# Minibinder mutations against a RelE family toxin

The target was a type II toxin-antitoxin system RelE family toxin from Cyanophyceae, possibly a single domain of it.

Target sequence: MTYTLQIPKTVQKQLQKISEPFHGQIIENLQQLKNDPRFGNAIKLKGSEGYRLRVGNYRILYDINDTEETITLRRIAHRREVYRSP

Starting minibinder sequence: MSLKRIILTTKATKKEMEEGDDKEVLEYMSPKERKRFEKDVKEFLRRAKEVMKAIKNGEDFKEIKKLYRKMKKVYDRIMDALDKAEDKKLEALQ

The predicted pose of the binder on its target:
């Protein structure tokens, strides 16, 4: 079963700023997320809605909608920046 | 996995480990966790140099992959420790 991955324009810009090899690694993990939105290192966030996936020094914040079978990315950022207000 | 990917990843992760500033997150590790983290960082850097040396010396690709996997295992341990400490920091700030 494969979920639909929604990547808002703001998150697309965040991803574009990330250089190789980390950009490619993030893409690979996003493909895995589509097959299992709760795989591996994905953790449900405590104290807030959504999930966090770790890829090296980067964090992917996202929401799961099981009814629509969709994953919506909220933020991709370096771990030092990801929890700060926009 | 290609040799080019191994070279790029080894160089990039080594640079980030050398240049990283994790002082705030380290405050959320126990003394034991911090000591283990420091040992793992030294181990990772040693293994990253070993991977690059094997590539420079033209060693067999299977051997280079074996060294790379050992390096990556230490890297993942370091990232897991940082992740756990980040969670403690986030909980303390709530």
């Amino acid at each position: 079963m494969t979920y639909t991955l929604q990547i808002p324009k703001t998150v697309q810009k965040q991803l574009q700023k990330i250089s190789e090899p980390f950009h490619g690694q993030i893409i690979e993990n996003l493909q895995q997320l589509k097959n299992d939105p709760r795989f591996g290192n994905a953790i449900k966030l405590k104290g807030s809605e959504g999930y966090r996936l770790r890829v090296g020094n980067y964090r992917i914040l996202y929401d799961i909608n099981d009814t629509e079978e969709t994953i919506t990315l909220r933020r991709i950022a370096h771990r030092r920046e990801v929890y700060r207000s926009p | 996995m290609s040799l080019k990917r191994i070279i790029l990843t080894t160089k990039a992760t080594k640079k980030e480990m050398e240049e990283g500033d994790d002082k705030e997150v380290l405050e959320y590790m126990s003394p034991k966790e911090r000591k283990r983290f420091e040992k793992d960082v030294k181990e990772f850097l040693r293994r990253a140099k070993e991977v690059m040396k094997a590539i420079k010396n033209g060693e067999d690709f299977k051997e280079i992959k074996k060294l790379y996997r050992k390096m990556k295992k230490v890297y993942d341990r370091i990232m897991d420790a940082l992740d756990k400490a980040e969670d403690k920091k986030l909980e303390a700030l709530q």

All structures and binding effects described here were predicted by computation, and none should be taken as a laboratory result.

## 1. D21S+D83I

In the starting design, the first parent, loop residue Asp21 made a backbone hydrogen bond with target Arg80. Asp83, in helix 4, formed salt bridges with target Arg52 and Arg59 and lay against target Arg54. The candidate ranked worse and could not be placed reliably on the target. Removing acids from beside so many arginines probably hurt, though the two effects could not be separated.

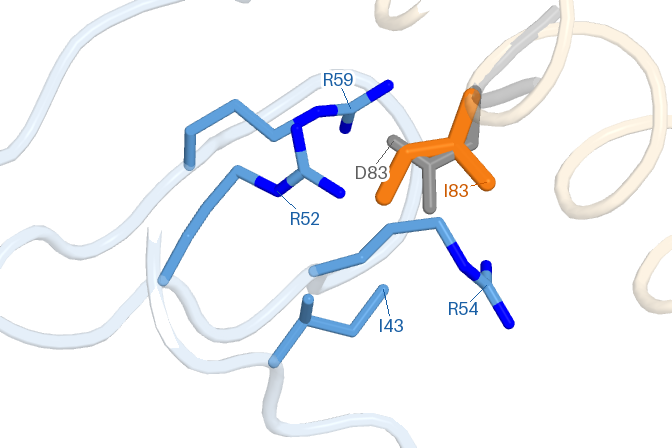
D83I near target Arg52, Arg54 and Arg59, with the old side chain in gray, the new one in orange and target residues in blue. The close-ups each come from a single predicted structure, whose polar contacts are dashed; the text counts only contacts that most of the models share.

## 2. L82D

Binder Leu82, in helix 4, rested against target Arg79. Predicted affinity fell with aspartate there, and the binding mode became uncertain. An acid might seem a natural partner for arginine, but leucine may have offered useful nonpolar contact with the long stem of that side chain.

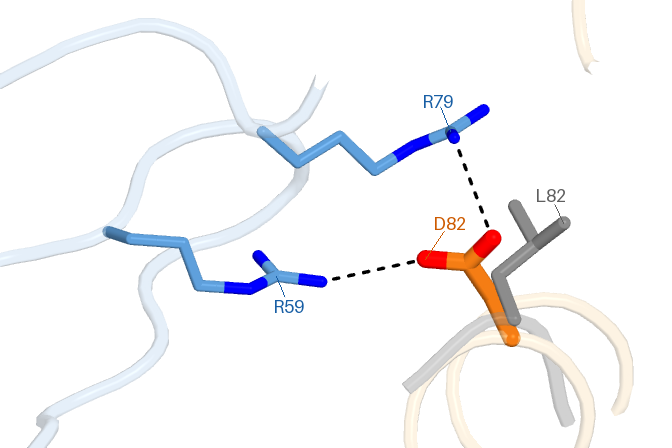
L82D with target Arg59 and Arg79.

## 3. L8Y

Leu8, in binder helix 1, only grazed target Pro21. Tyrosine was disfavored by the calculation. No dependable complex emerged, so the cause stayed unclear, though the ring may have been too bulky for this spot.

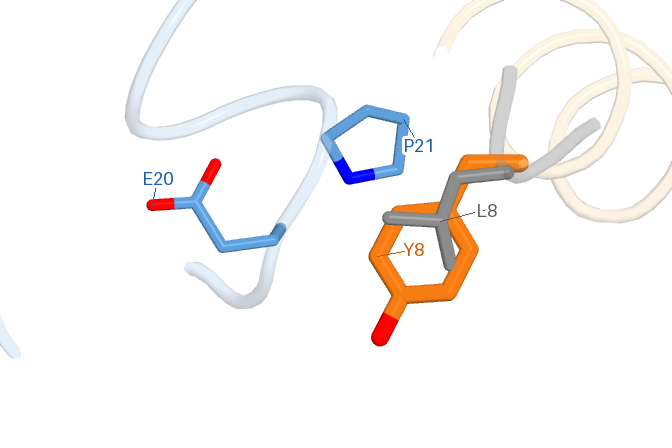
L8Y beside target Glu20 and Pro21.

## 4. D21L+E86K+L90K

Besides the Asp21 backbone bond to target Arg80, this candidate involved two helix 4 residues. Glu86 paired with target Arg59 and touched target Arg79, while Leu90 lay on target Tyr83. Predicted affinity was far lower, with no trustworthy placement. Losing two acids and adding two lysines plausibly set the binder against this positively charged surface.

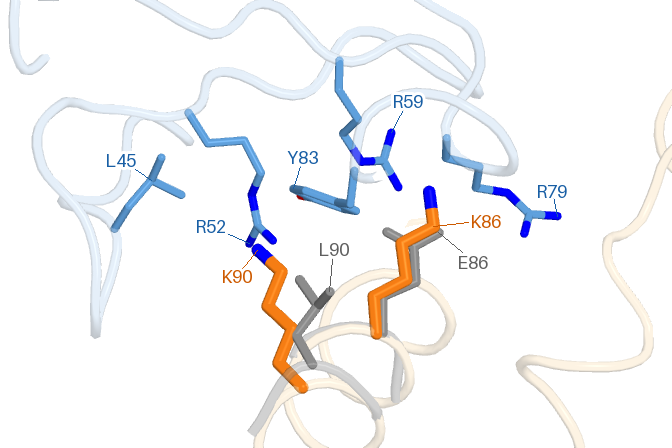
E86K and L90K, overlaid on the parent's pose, near target Arg52, Arg59, Arg79 and Tyr83.

## 5. L82Y+D83W

Binder Leu82 contacted target Arg79, and its neighbor Asp83 sat among target Arg52, Arg54 and Arg59. Aromatic residues at both positions were predicted to diminish binding sharply. The modelled arrangement was unreliable, but crowding and the loss of the Asp83 salt bridges were both reasonable explanations.

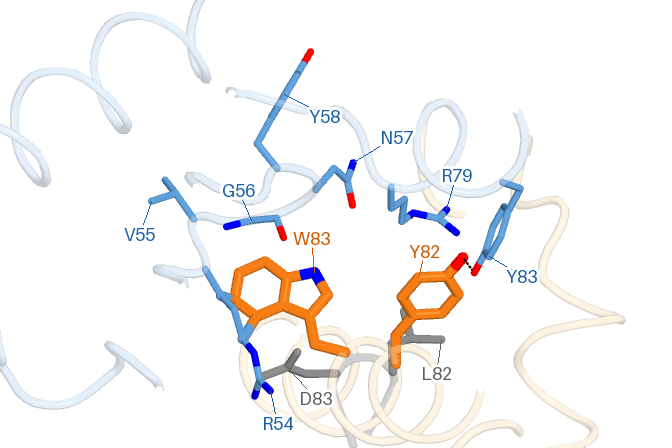
L82Y and D83W with target Arg54, Gly56, Asn57 and Arg79.

## 6. E19K+D76N

Glu19, in binder helix 1, had no consistent target contact, and Asp76, in helix 4, just brushed target Arg54. The calculation favored this pair, and the candidate became the parent. Lys19 likewise had no steady partner and Asn76 remained at the fringe of target Arg54, although binder Asp21 now packed against target Arg80. These contacts did little to explain the gain.

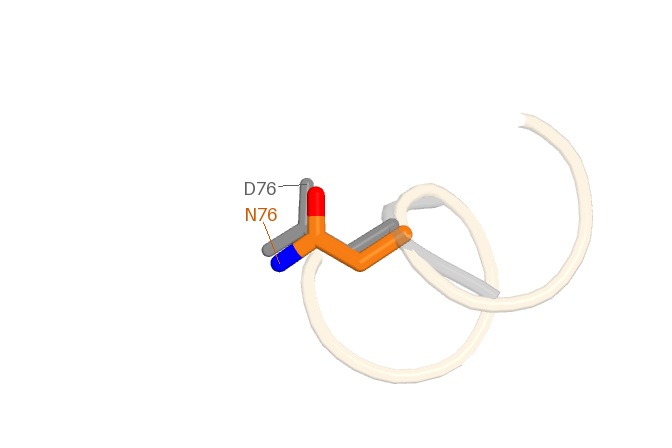
D76N, with no target residue near enough to be drawn.

## 7. L8I+L82F+E86D

In the new parent, Leu8 lay against target Pro21 and Leu82 against target Arg79, while Glu86 paired with target Arg59 and touched target Tyr83. This candidate ranked worse. Ile8 and Phe82 kept the same partners, but the shorter Asp86 paired with target Arg79 instead. Packing against target Arg80 also passed from binder Asp21 to Asp22. Reduced reach at position 86 was one possible cause.

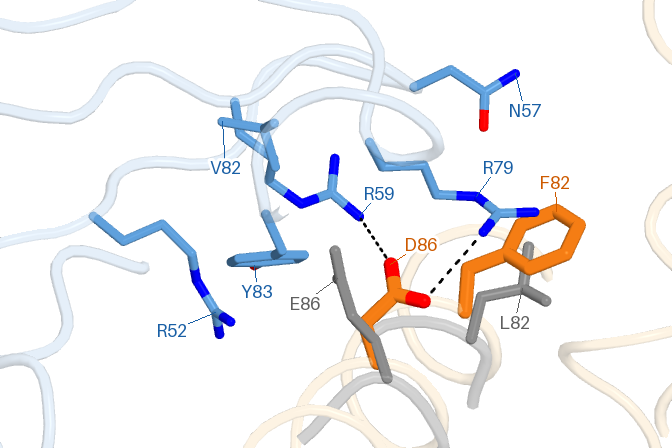
L82F and E86D among target Arg59, Arg79 and Tyr83.

## 8. D21Q

The parent's loop residue Asp21 engaged target Arg80 through a salt bridge, a backbone hydrogen bond and packing. With glutamine, predicted affinity was lower. Gln21 only skimmed target Asn57; binder Asp22 also lost its salt bridge to target Arg79, and binder Met79 its packing on target Arg54. The negative charge seemed to help hold the loop in place.

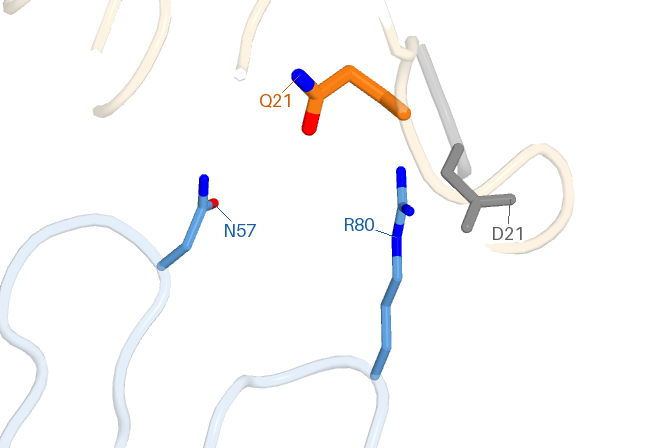
D21Q near target Asn57 and Arg80.

## 9. M79Q

Binder Met79, in helix 4, lay against target Arg54 and shared a backbone hydrogen bond with it. Predicted affinity rose greatly, and M79Q was carried forward. Gln79 kept both interactions and added hydrogen bonds to target Asn57 and Arg59. Binder Asp83 gained packing on target Arg52, while Asp21 lost its packing on target Arg80. Glutamine has nearly methionine's reach, and its amide tip probably suited these polar neighbors better.

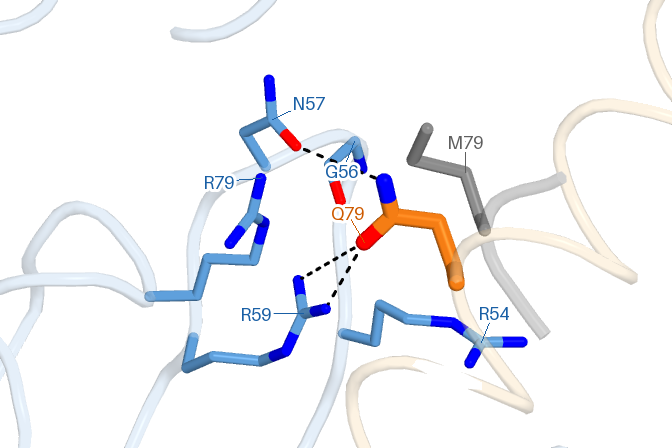
M79Q among target Arg54, Gly56, Asn57 and Arg59.

## 10. E16W+Y75K

Glu16, in binder helix 1, formed a salt bridge with target Arg80. Tyr75, in helix 4, covered target Gly56 and hydrogen-bonded to the backbone of target Asn57. The candidate was strongly disfavored by the calculation and had no well-defined position on the target. The lost acid, lost ring and added positive charge could each have contributed.

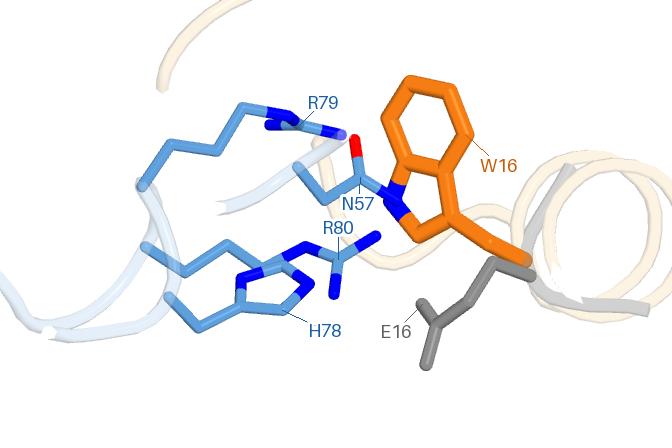
E16W, overlaid on the parent's pose, near target Asn57, His78, Arg79 and Arg80.

## 11. Q79S

Binder Gln79 contacted target Arg54 and hydrogen-bonded to target Asn57 and Arg59. Serine ranked far worse. It preserved the contacts with target Arg54 but neither of the other bonds, and small gains by binder Asp21 and Tyr75 did not compensate. Polarity alone appeared insufficient without the length to reach those partners.

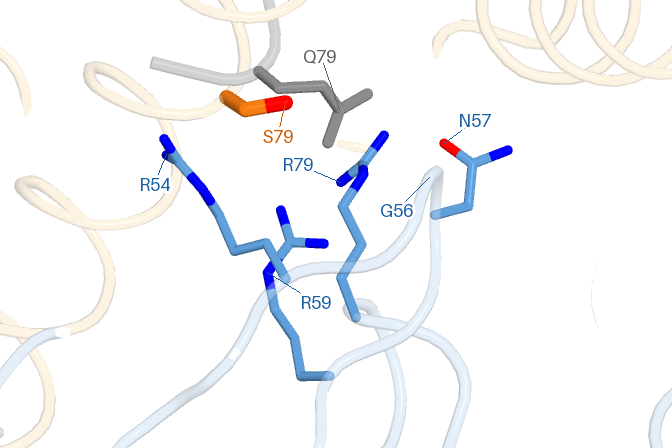
Q79S with target Arg54, Asn57 and Arg59.

## 12. L90R

Near the end of helix 4, binder Leu90 lay on target Tyr83. Arginine was predicted to boost binding and was retained in the next parent. Arg90 still packed against that ring, despite bringing a like charge close to target Arg52. Arginine's long stem and flat, charged tip can sit well on an aromatic face, which may have outweighed the repulsion.

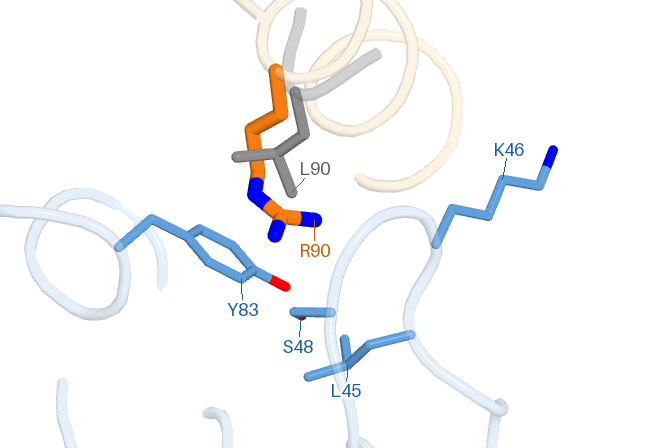
L90R near target Leu45, Lys46, Ser48 and Tyr83.

## 13. E16K+E86D+D87W

In this parent, Glu16 hydrogen-bonded to target His78, Glu86 touched target Tyr83, and Asp87, in helix 4, formed a salt bridge with target Arg52. Predicted affinity fell steeply, and the complex could not be modelled with confidence. Reversing one negative charge and removing another probably clashed with the basic surface, but no mutation was isolated.

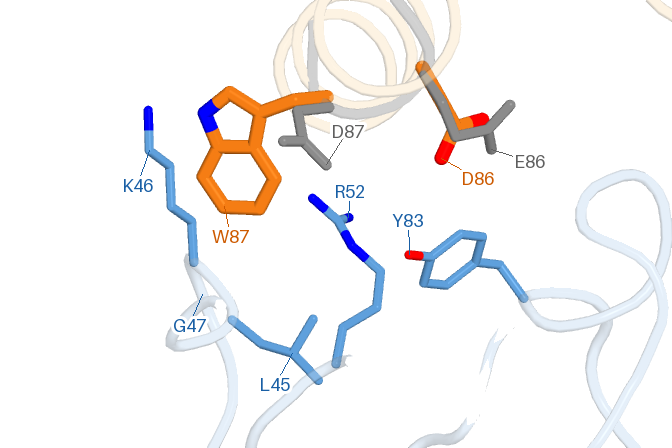
E86D and D87W, overlaid on the parent's pose, near target Lys46, Arg52 and Tyr83.

## 14. R90Y

Binder Arg90 rested on target Tyr83, close to the like charge of target Arg52. Tyrosine gave a much lower predicted affinity. Tyr90 left target Tyr83 and hardly reached target Gly47. Hydrogen bonds from binder Glu16 to target His78 and from binder Tyr75 to target Asn57 also vanished. The rigid ring perhaps could not settle where leucine and arginine had.

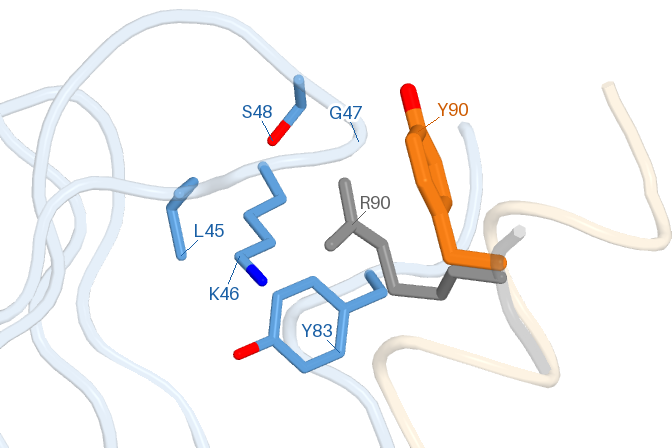
R90Y near target Lys46, Gly47 and Tyr83.

## 15. A12V+D22F+L82D

Ala12, in binder helix 1, touched target Phe22. Loop residue Asp22 formed salt bridges with target Arg79 and Arg80, and Leu82 lay against target Arg79. The combination was disfavored by the calculation. Val12 kept its contact, Asp82 added a salt bridge to target Arg79, and binder Leu8 reached target Glu20, but Phe22 made only glancing contact with the arginines. The new ion pair apparently did not make up for what was lost.

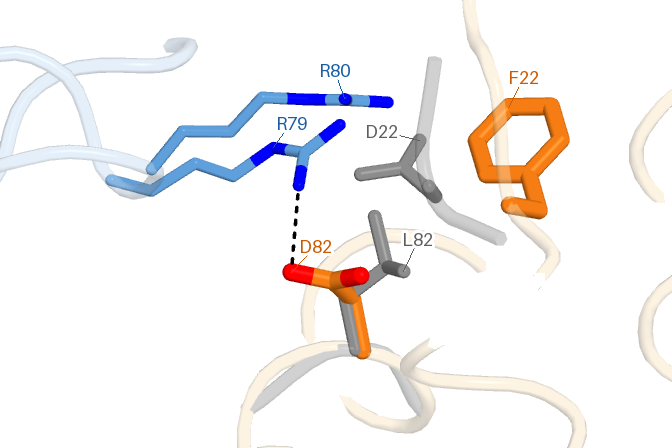
D22F and L82D beside target Arg79 and Arg80.

## 16. Q79R

The parent's Gln79 lay against target Arg54, with hydrogen bonds to target Asn57 and Arg59. Arginine was predicted to diminish binding severely and left the binder's placement in doubt. It had ample length, but probably forced a positive charge between the target's arginines.

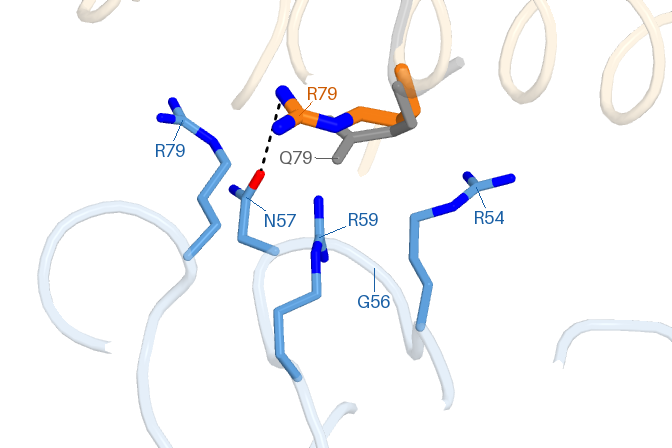
Q79R among target Arg54, Asn57, Arg59 and Arg79.

## 17. A12M+D80S+L82D

Binder Ala12 contacted target Phe22; in helix 4, Asp80 paired with target Arg54 and Leu82 touched target Arg79. This candidate ranked far worse, with no credible bound arrangement. L82D had already been disfavored alone on the starting design, and the missing salt bridge or extra bulk at position 12 may have added to the drop.

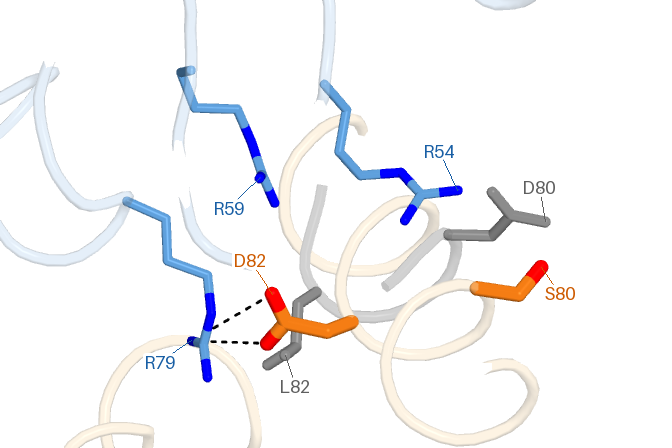
D80S and L82D with target Arg54, Arg59 and Arg79.

## 18. D83M

Binder Asp83 now packed against target Arg52 and formed salt bridges with target Arg54 and Arg59. With methionine, predicted affinity dropped sharply. Met83 touched the same arginines but could not balance their charge. Binder Ala12, Asp21 and Gln79 picked up contacts, while Glu16 and Tyr75 lost hydrogen bonds. This single mutation suggested that the site needed charge more than filling.

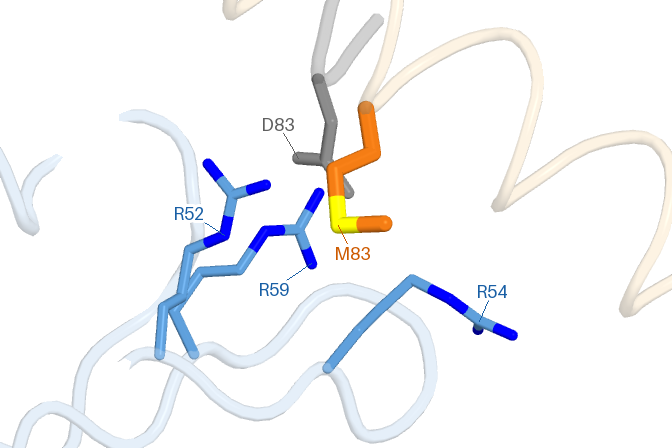
D83M among target Arg52, Arg54 and Arg59.

## 19. Y75W+L82F+E86Q

Along helix 4, Tyr75 covered target Gly56 and hydrogen-bonded to target Asn57, Leu82 contacted target Arg79, and Glu86 touched target Tyr83. Predicted affinity was higher, and all three mutations were kept. Trp75, Phe82 and Gln86 preserved that packing, and Gln86 added a hydrogen bond to the backbone of target Arg79. Binder Glu16 gained packing on target Asn57 and Arg79 and a salt bridge with the latter, while positions 75 and 79 lost their bonds to target Asn57. Broader rings and the new polar contacts may have helped, but no single mutation could be credited.

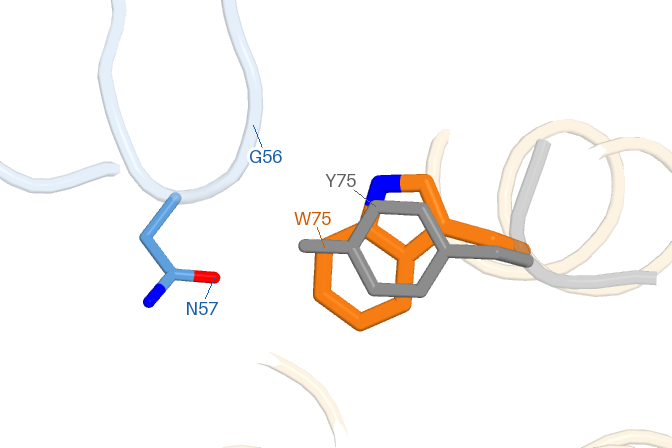
Y75W beside target Gly56 and Asn57.

## The final design

Candidate 19 was the best overall, carrying E19K+Y75W+D76N+M79Q+L82F+E86Q+L90R. Its predicted affinity was far higher than that of the starting design, and its interface was modelled with confidence.

Final sequence: MSLKRIILTTKATKKEMEKGDDKEVLEYMSPKERKRFEKDVKEFLRRAKEVMKAIKNGEDFKEIKKLYRKMKKVWNRIQDAFDKAQDKKREALQ

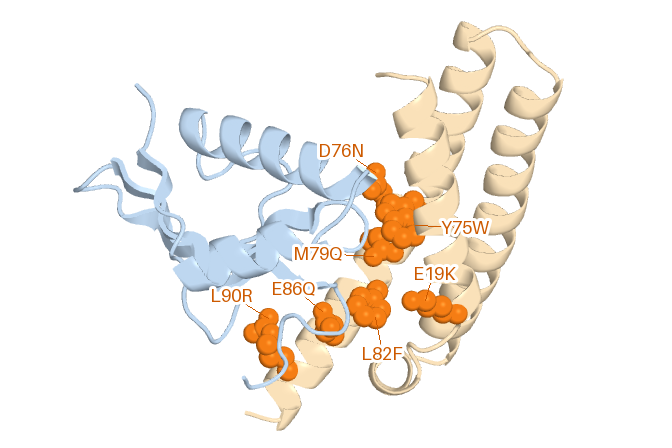
The final complex, with the target in pale blue, the binder in pale orange and side chains that differ from the start as orange spheres.

## What the predictions favored

The predictions favored well-placed acids against this arginine-rich surface. Binder Asp83, facing target Arg52, Arg54 and Arg59, was the clearest case, flanked by Asp80 and Asp87. Binder Glu16, Asp21 and Asp22 served target Arg79 and Arg80, though of these only Asp21 was changed alone. Beside the central arginines, position 79 did best with glutamine, a neutral side chain long enough to hydrogen-bond to target Arg59.

Packing completed the interface: an aromatic ring at binder position 75 over target Gly56, leucine or phenylalanine at 82 against target Arg79, and Gln86 and Arg90 on target Tyr83. In helix 1, Leu8 and Ala12 met target Pro21 and Phe22, while Arg5 and Thr9, never varied, engaged target Glu28 and Gln25.

The calculations argued against removing the charge at binder positions 21 or 83, placing serine or arginine at 79, or putting tyrosine at 8 or 90. Charge mattered by location rather than in total: aspartate at 82 was disfavored even beside a target arginine, whereas arginine was favored at 90, where it could lie on the target's aromatic ring.